Antibody Fv mutations against the thioesterase THEM4

The binder, an antibody Fv, covered a patch of acyl-coenzyme A thioesterase THEM4 from Burkholderiales made up of the end of a helix, the loop that follows it, and neighbouring strands and turns. All structures and binding outcomes here were computed, not measured.

Target: MQDRLQVHCFGCGTLNERGLHIKSRWDGGEFVCIWQPGPEHIGFPGYVYGGTIASVVDCHAIWASVSMHCRETAHDLNSGPPPFAVVTGSLRVNYLKPALVAQALELRARIVEHGERKSIVACSVRQGSVECATAEVITVRVKALG

Starting design: VH: QVQLQESGPGLVAPSQSLSITCTVSGFSLTDYVVNWVRQPPGKGLEWLGMINSEGKTYYNSALKSRLSISKDNSKSQVFLKMNSLHTDDTARYYCARMKHVGLDYWGQGTTLTVSS VL: DIVLTQSPASLSASVGETVTITCRASGNLDNFLAWYQQKQGKSPQLLVYYANKLLDGVPSRFSGSGSGTQYSLKINSLQPEDFGSYYCQHHSVRSLTFGGGTKLEIK

Predicted complex (target, then binder):
Amino acid sequence: MQDRLQVHCFGCGTLNERGLHIKSRWDGGEFVCIWQPGPEHIGFPGYVYGGTIASVVDCHAIWASVSMHCRETAHDLNSGPPPFAVVTGSLRVNYLKPALVAQALELRARIVEHGERKSIVACSVRQGSVECATAEVITVRVKALG
Amino acid sequence: QVQLQESGPGLVAPSQSLSITCTVSGFSLTDYVVNWVRQPPGKGLEWLGMINSEGKTYYNSALKSRLSISKDNSKSQVFLKMNSLHTDDTARYYCARMKHVGLDYWGQGTTLTVSS
Amino acid sequence: DIVLTQSPASLSASVGETVTITCRASGNLDNFLAWYQQKQGKSPQLLVYYANKLLDGVPSRFSGSGSGTQYSLKINSLQPEDFGSYYCQHHSVRSLTFGGGTKLEIK
């Protein structure tokens, strides 16, 4: 999904060579991202830095909300950026188990609440059967920032 | 107090063109997508097309060559035009607002009869 | 283009019964499916969106379910006002499609 826009976002931007380059898609009622950490994303040796997890969660949740707003407004991302932006209002991450840097993260997001401007997105972060983190993200639709 | 109301000619001859106006109140056309839907007598619902808040239009592929949707944001009006009418175009024509990726408010509809 | 097939096309039931109407899709809808009620001579009314979310003011005896290509509308304990036609609908960004409808008649 993120590949349809040419942006410099750290989380998903195709134009940011130093970015995380997350890719997300719908899978039933869930918005899914599978992302492989690299050696630059470690905290303790062998483990993913907690801030990296928060960064992937933040961007993934924003795009779940963008996807919903695009459907609501019948905006095709292949035609260019929408006339709105979605920004993070709050990001709450609960870290449950350490995430291994050698394994991909699977993020699954669900829209818990979807208003005209504000959405609440729940997200899980897993590696196989291990739930590494959970999150709740409040997103806000605003005018496009230029 | 969201409202939509269709107004149209009622009766037209085959091969002529249809123009229907949807007048909306209680919301801005710059914020919401409006859809056109028709229902032939005793039959189901058929989507015709939509116009989004930016003015981009999408049409039912089977009818696209005959349809044109436009709007005037300042007058709160959406327009449906259909060319080369057939008797099969006899139906009740609705406009409807999109929210929740569904059509939450509908006009009462206006009946078009295509007959000689 | 997504095709929606509703079944049954018509259904007779008594007040107090529970009925289920189904909508099968030609492709994955990702739960972007809505249900409408249309009483004779009236405009359609949105009941359910996002497969299973009830619009405010819709009685709790209505429920939507399903995922992927298979969706259902269930009406528990039918009331006299529930008779009419029911439609499913899918929205993609560029198009919108209705199912063929299900007529629910009083027995």

Binder residues carry the prefix H: (heavy chain) or L: (light chain), and target residues have none. Numbering is sequential along each chain and follows no antibody scheme. Each step mutated the best design so far, called the reference.

In the starting model, CDR-H3 and CDR-L3 met the helix at R71 and E72, while CDR-H1, CDR-H2 and CDR-L3 lined the stretch from T73 to D76. CDR-L1 lay against W26, G28, G29, M68 and R71. On another flank, H:Y32 and H:K99 reached E116.

Step 1. With H:K99R+H:V101S+L:H91Y+L:S92E introduced, predicted binding improved. In CDR-L3, L:Y91 kept the histidine's contacts with R71 and added a hydrogen bond to that residue's backbone, plausibly through its hydroxyl. In CDR-H3, H:S101 gave up the valine's packing against R71 and E72 but retained its main-chain bond to E72. H:R99 only grazed E72 and H114 through E116, where the lysine had rested on E116, and L:E92 stayed as marginal to R71 as the serine had been. No single mutation could be credited, and all four entered the reference.

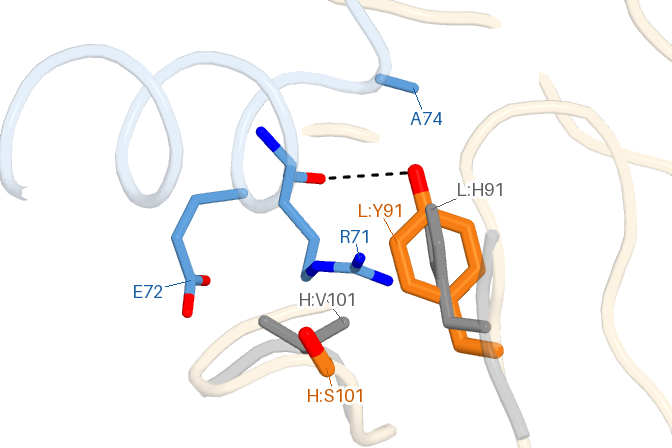
L:H91Y and H:V101S beside R71, E72 and A74, with old side chains in gray, new ones in orange and target residues in blue. Dashes in these pictures mark polar contacts in a single prediction; the description keeps to bonds found in a majority of the models.

Step 2. H:N52I was assessed and fell far below the reference in predicted binding. The CDR-H2 asparagine had lain against A74 and hydrogen-bonded to its backbone, and the variant could not be placed reliably on the target. Isoleucine cannot make that side-chain bond and branches close to the main chain, either of which may explain the loss. H:N52 stayed.

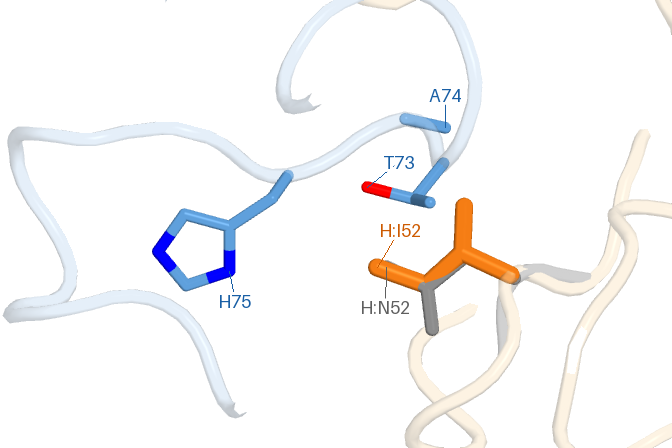
H:N52I near T73, A74 and H75, with the variant laid onto the earlier pose.

Step 3. Against the reference, H:S101R+L:F32I likely lost heavily on binding. H:S101 had bonded to E72 through its main chain, and L:F32 in CDR-L1 had covered M68 and R71. The variant's pose was too uncertain to read new contacts from. A long, positive side chain near R71 could have brought crowding and repulsion, but this step did not separate the two mutations. Neither was kept.

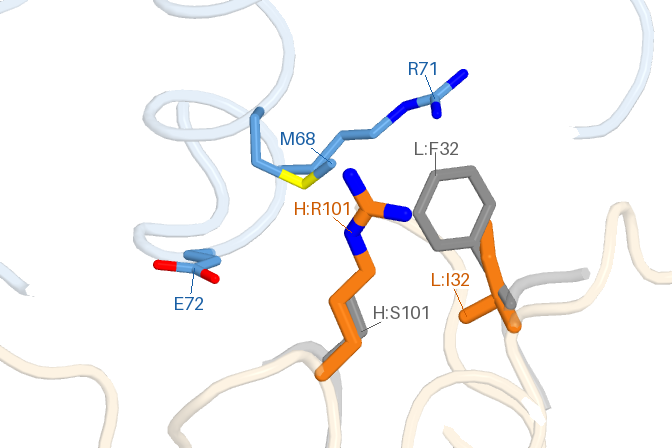
H:S101R and L:F32I with M68, R71 and E72.

Step 4. H:M98L gave a likely better binder than the reference. This CDR-H3 position was peripheral: methionine brushed R71, E72 and A74, and leucine only the first two. Elsewhere, L:E92 gained a salt bridge with R71. The less flexible leucine may have helped indirectly by settling the loop, since its own contacts did not explain the gain. It was carried forward.

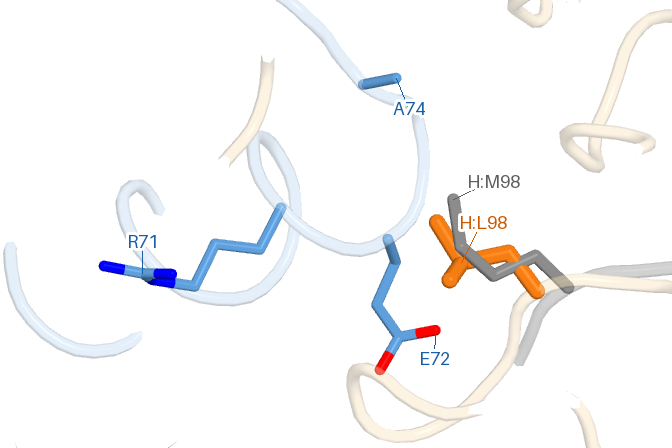
H:M98L beside R71, E72 and A74.

Step 5. For L:F32Y, the predicted binding outlook was strongly negative. Phenylalanine had touched W26, M68 and R71, whereas tyrosine held only R71. L:D30 lost its contact with W26 and its bond to the G28 backbone, and H:R99 exchanged its bond to the H114 backbone for packing against E116. The added hydroxyl perhaps fitted poorly beside the nonpolar W26 and M68 and displaced the loop. The reference stood.

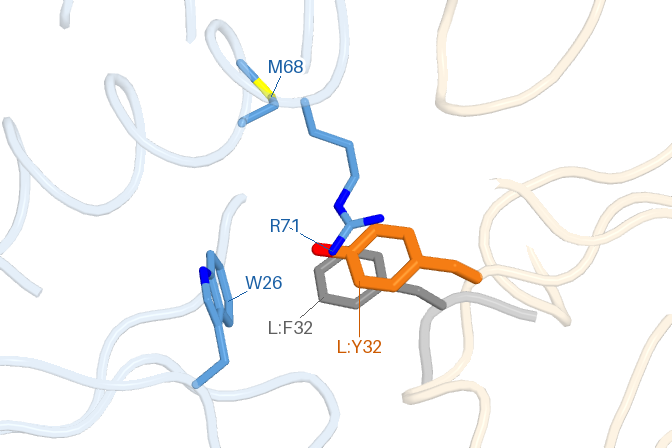
L:F32Y with W26, M68 and R71.

Step 6. The H:V33L+H:E54D+L:D30F+L:V93I variant showed sharply reduced predicted binding. No dependable pose emerged. All four original residues had been engaged: H:V33 with T73 and A74, H:E54 with H75 and P83, L:D30 with W26 and G28, and L:V93 with R71 and A74 through D76. Enlarging two valines, shortening an acid and removing a hydrogen-bonding group could each have hurt, so the cause remained open. The set was dropped.

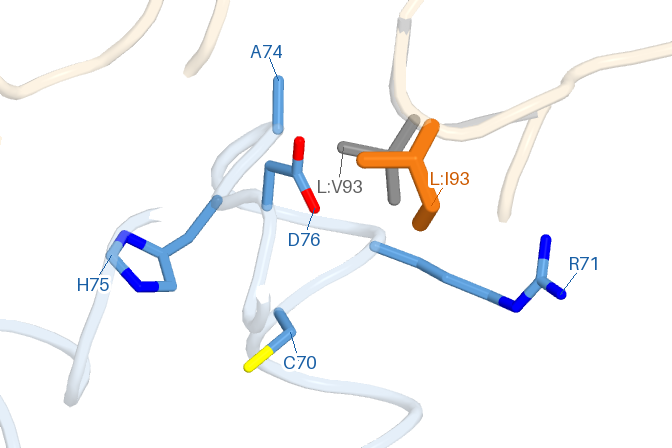
L:V93I among C70, R71, A74, H75 and D76, with the variant laid onto the earlier pose.

Step 7. When H:S53L+L:F32I was introduced, the computed verdict was an improvement. In CDR-H2, leucine settled against T73, which serine had hardly reached, plausibly covering the threonine's methyl group. L:I32 kept R71 but let go of W26 and M68. The L:E92 salt bridge disappeared, and H:D31 came close to the like-charged E116. Both mutations joined the reference, with their shares of the gain unresolved. That L:I32 was tolerated here pointed to H:S101R as the likelier problem in step 3.

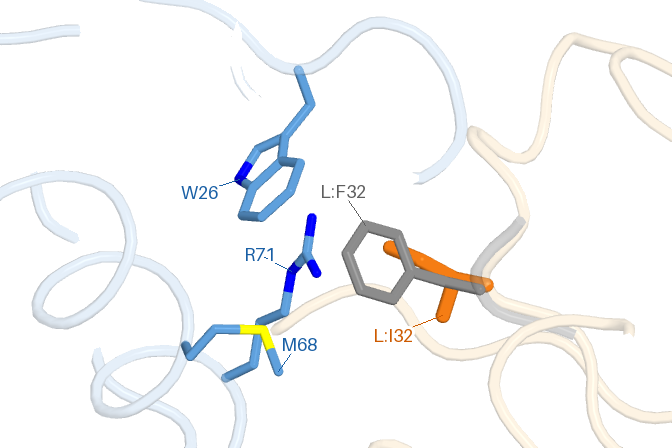
L:F32I with W26, M68 and R71.

Step 8. On assessment, H:E54L+H:R99D+H:S101T+L:D30G was predicted to underperform the reference by a wide margin. Its placement on the target was uncertain. In the reference, H:R99 formed a salt bridge with E72 and bonded to the H114 backbone, so aspartate would have set one acid near another. The mutations also removed the side chains that bonded to H75 (H:E54) and G28 (L:D30), while H:S101 had made only light contact. Any of these changes might have contributed, and none was kept.

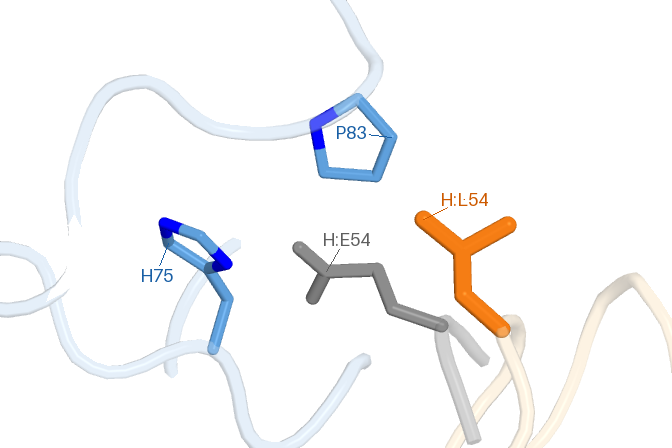
H:E54L near H75 and P83, with the variant laid onto the earlier pose.

Step 9. Relative to the reference, L:D30K+L:I32L+L:Y91F+L:R94K likely lost a great deal of binding. The model again gave no trustworthy arrangement. L:D30 and L:Y91 had bonded to the backbones of G28 and R71, L:I32 had rested on R71, and L:R94 had paired with D76. Lysine preserved the charge at L:94 but reversed it at L:30, and phenylalanine lacked the tyrosine hydroxyl. These effects could not be separated, and the reference was unchanged.

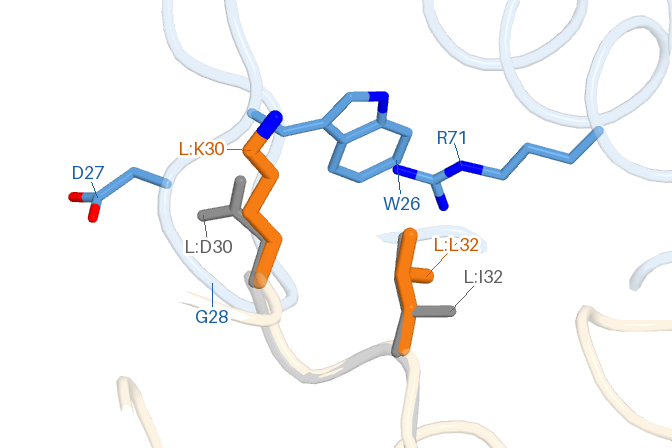
L:D30K and L:I32L near W26, D27, G28 and R71, with the variant laid onto the earlier pose.

Step 10. H:L53D made a likely poorer binder than the reference. Aspartate still touched T73, but H:Y32 lost its packing against E116, and H:D31 moved away from that residue. Contact with T73 was apparently not enough: a nonpolar side chain may suit this spot better than a charge that must shed water. Leucine was retained.

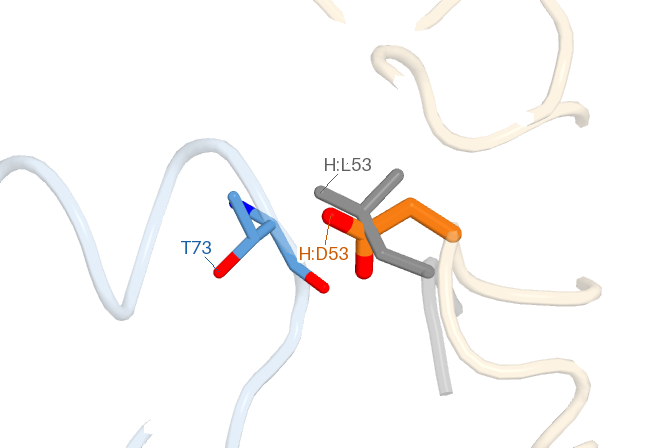
H:L53D beside T73.

Step 11. The computed outlook for L:D30V+L:N31I was markedly negative. Both original CDR-L1 residues had sat against G28, with L:D30 bonded to its backbone. Now L:V30 lay against W26 and R71, and L:I31 against I111. L:Y50 reached H114, but H:R99 lost its links to both E72 and H114. The new nonpolar contacts seemed to reflect a shifted binder and did not make up for the lost polar ones. The pair was discarded.

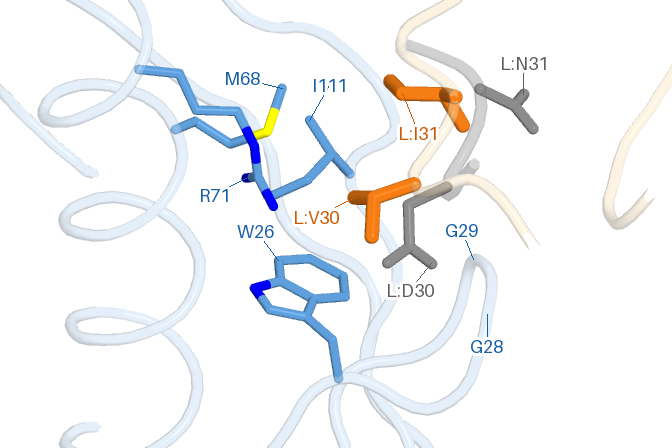
L:D30V and L:N31I with W26, G28, R71 and I111, with the old binder laid onto the new pose.

Step 12. The H:D31E+H:Y58L+H:H100F+L:N31P variant showed reduced binding in the prediction. H:E31 traded the aspartate's salt bridge with R141 for a main-chain bond. H:L58 lost the tyrosine's faint contact with A74 and D76, and L:P31 left G28 and only skimmed G29. H:F100 kept the main-chain bond to E72 and added packing against H114, but H:R99 turned from E72 and H114 to a salt bridge with E116. The losses presumably outweighed the gains, and the set was not adopted.

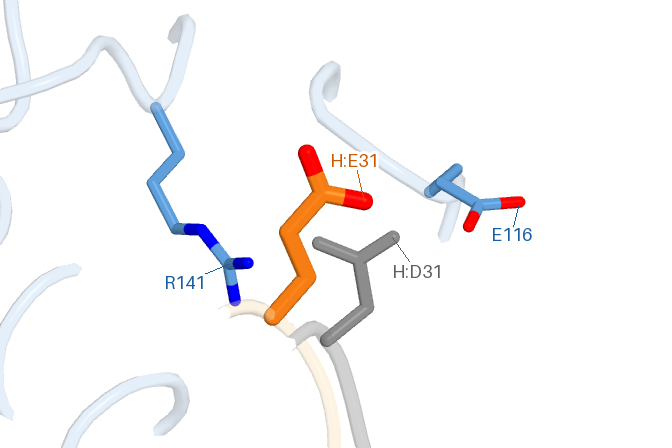
H:D31E with E116 and R141.

Step 13. Set against the reference, L:Y91F likely lost on binding. The ring still lay against R71 and also reached A74, but the hydrogen bond to the R71 backbone was gone. New contacts elsewhere, including a bond from L:Y50 to E72, did not compensate. Since only the hydroxyl had been removed, its bond was probably worth keeping. Tyrosine stayed.

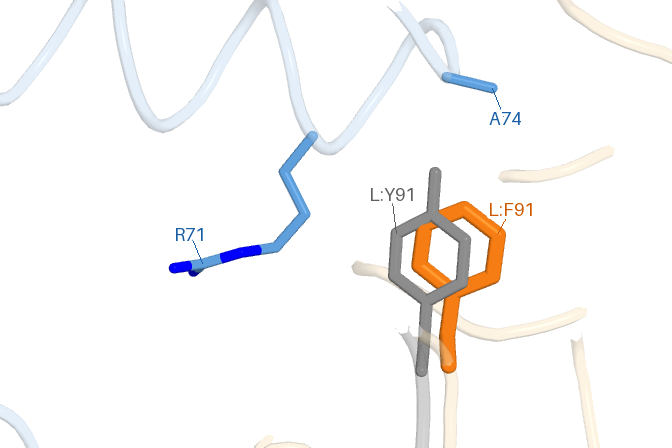
L:Y91F beside R71 and A74.

Step 14. L:Y91V produced a likely far poorer binder than the reference. Valine touched R71 and bonded to it through its own main chain, but had neither the ring nor the hydroxyl. H:R99 again left E72 and H114 for E116. The larger loss than with phenylalanine suggested that the ring's bulk helped hold the interface in place. The mutation was not kept.

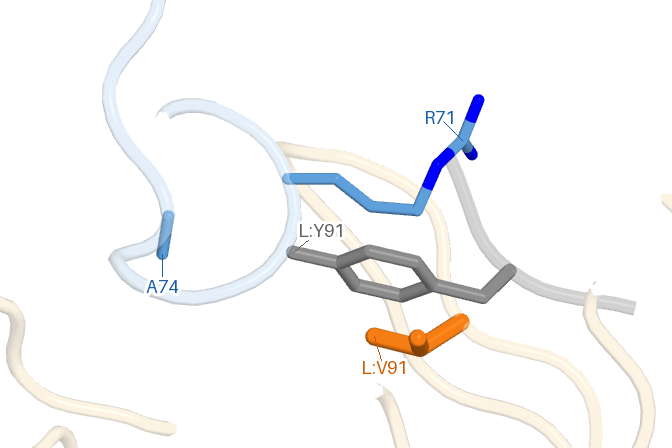
L:Y91V beside R71 and A74.

The best design came from step 7 and carried H:S53L+H:M98L+H:K99R+H:V101S+L:F32I+L:H91Y+L:S92E. Its predicted binding was far better than that of the start, and its interface was modelled with confidence.

Final design: VH: QVQLQESGPGLVAPSQSLSITCTVSGFSLTDYVVNWVRQPPGKGLEWLGMINLEGKTYYNSALKSRLSISKDNSKSQVFLKMNSLHTDDTARYYCARLRHSGLDYWGQGTTLTVSS VL: DIVLTQSPASLSASVGETVTITCRASGNLDNILAWYQQKQGKSPQLLVYYANKLLDGVPSRFSGSGSGTQYSLKINSLQPEDFGSYYCQHYEVRSLTFGGGTKLEIK

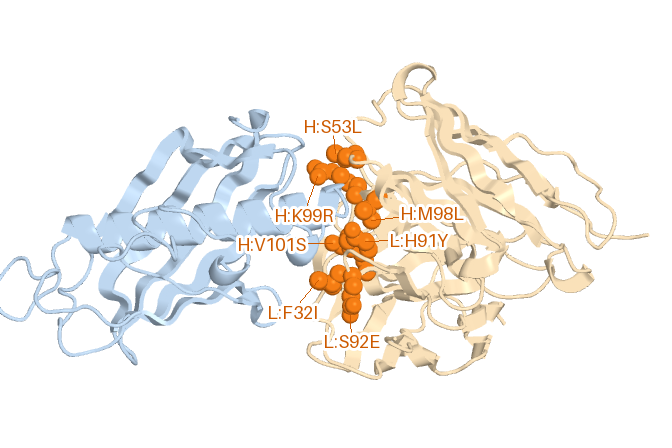
The whole final complex, with the target in pale blue, the binder in pale orange and the side chains that differ from the start as orange spheres.

The predictions favored a binder centred on R71 through D76, with hydrogen bonds to the target's exposed backbone. Single mutations gave the clearest support to tyrosine at L:91 for R71, asparagine at H:52 for A74, leucine over aspartate at H:53 for T73, and leucine over methionine at H:98. L:32 accepted phenylalanine or isoleucine, but tyrosine fared badly.

Support for the other positions was less direct because they changed only in groups. The favored design had H:R99 reaching E72 and H114, a small residue at H:101, and valines at H:33 and L:93. Around the edge, L:D30 bonded to G28, H:E54 to H75, L:R94 to D76 and H:D31 to R141. The predictions argued against replacing these polar anchors with nonpolar or oppositely charged side chains, and against placing arginine at H:101.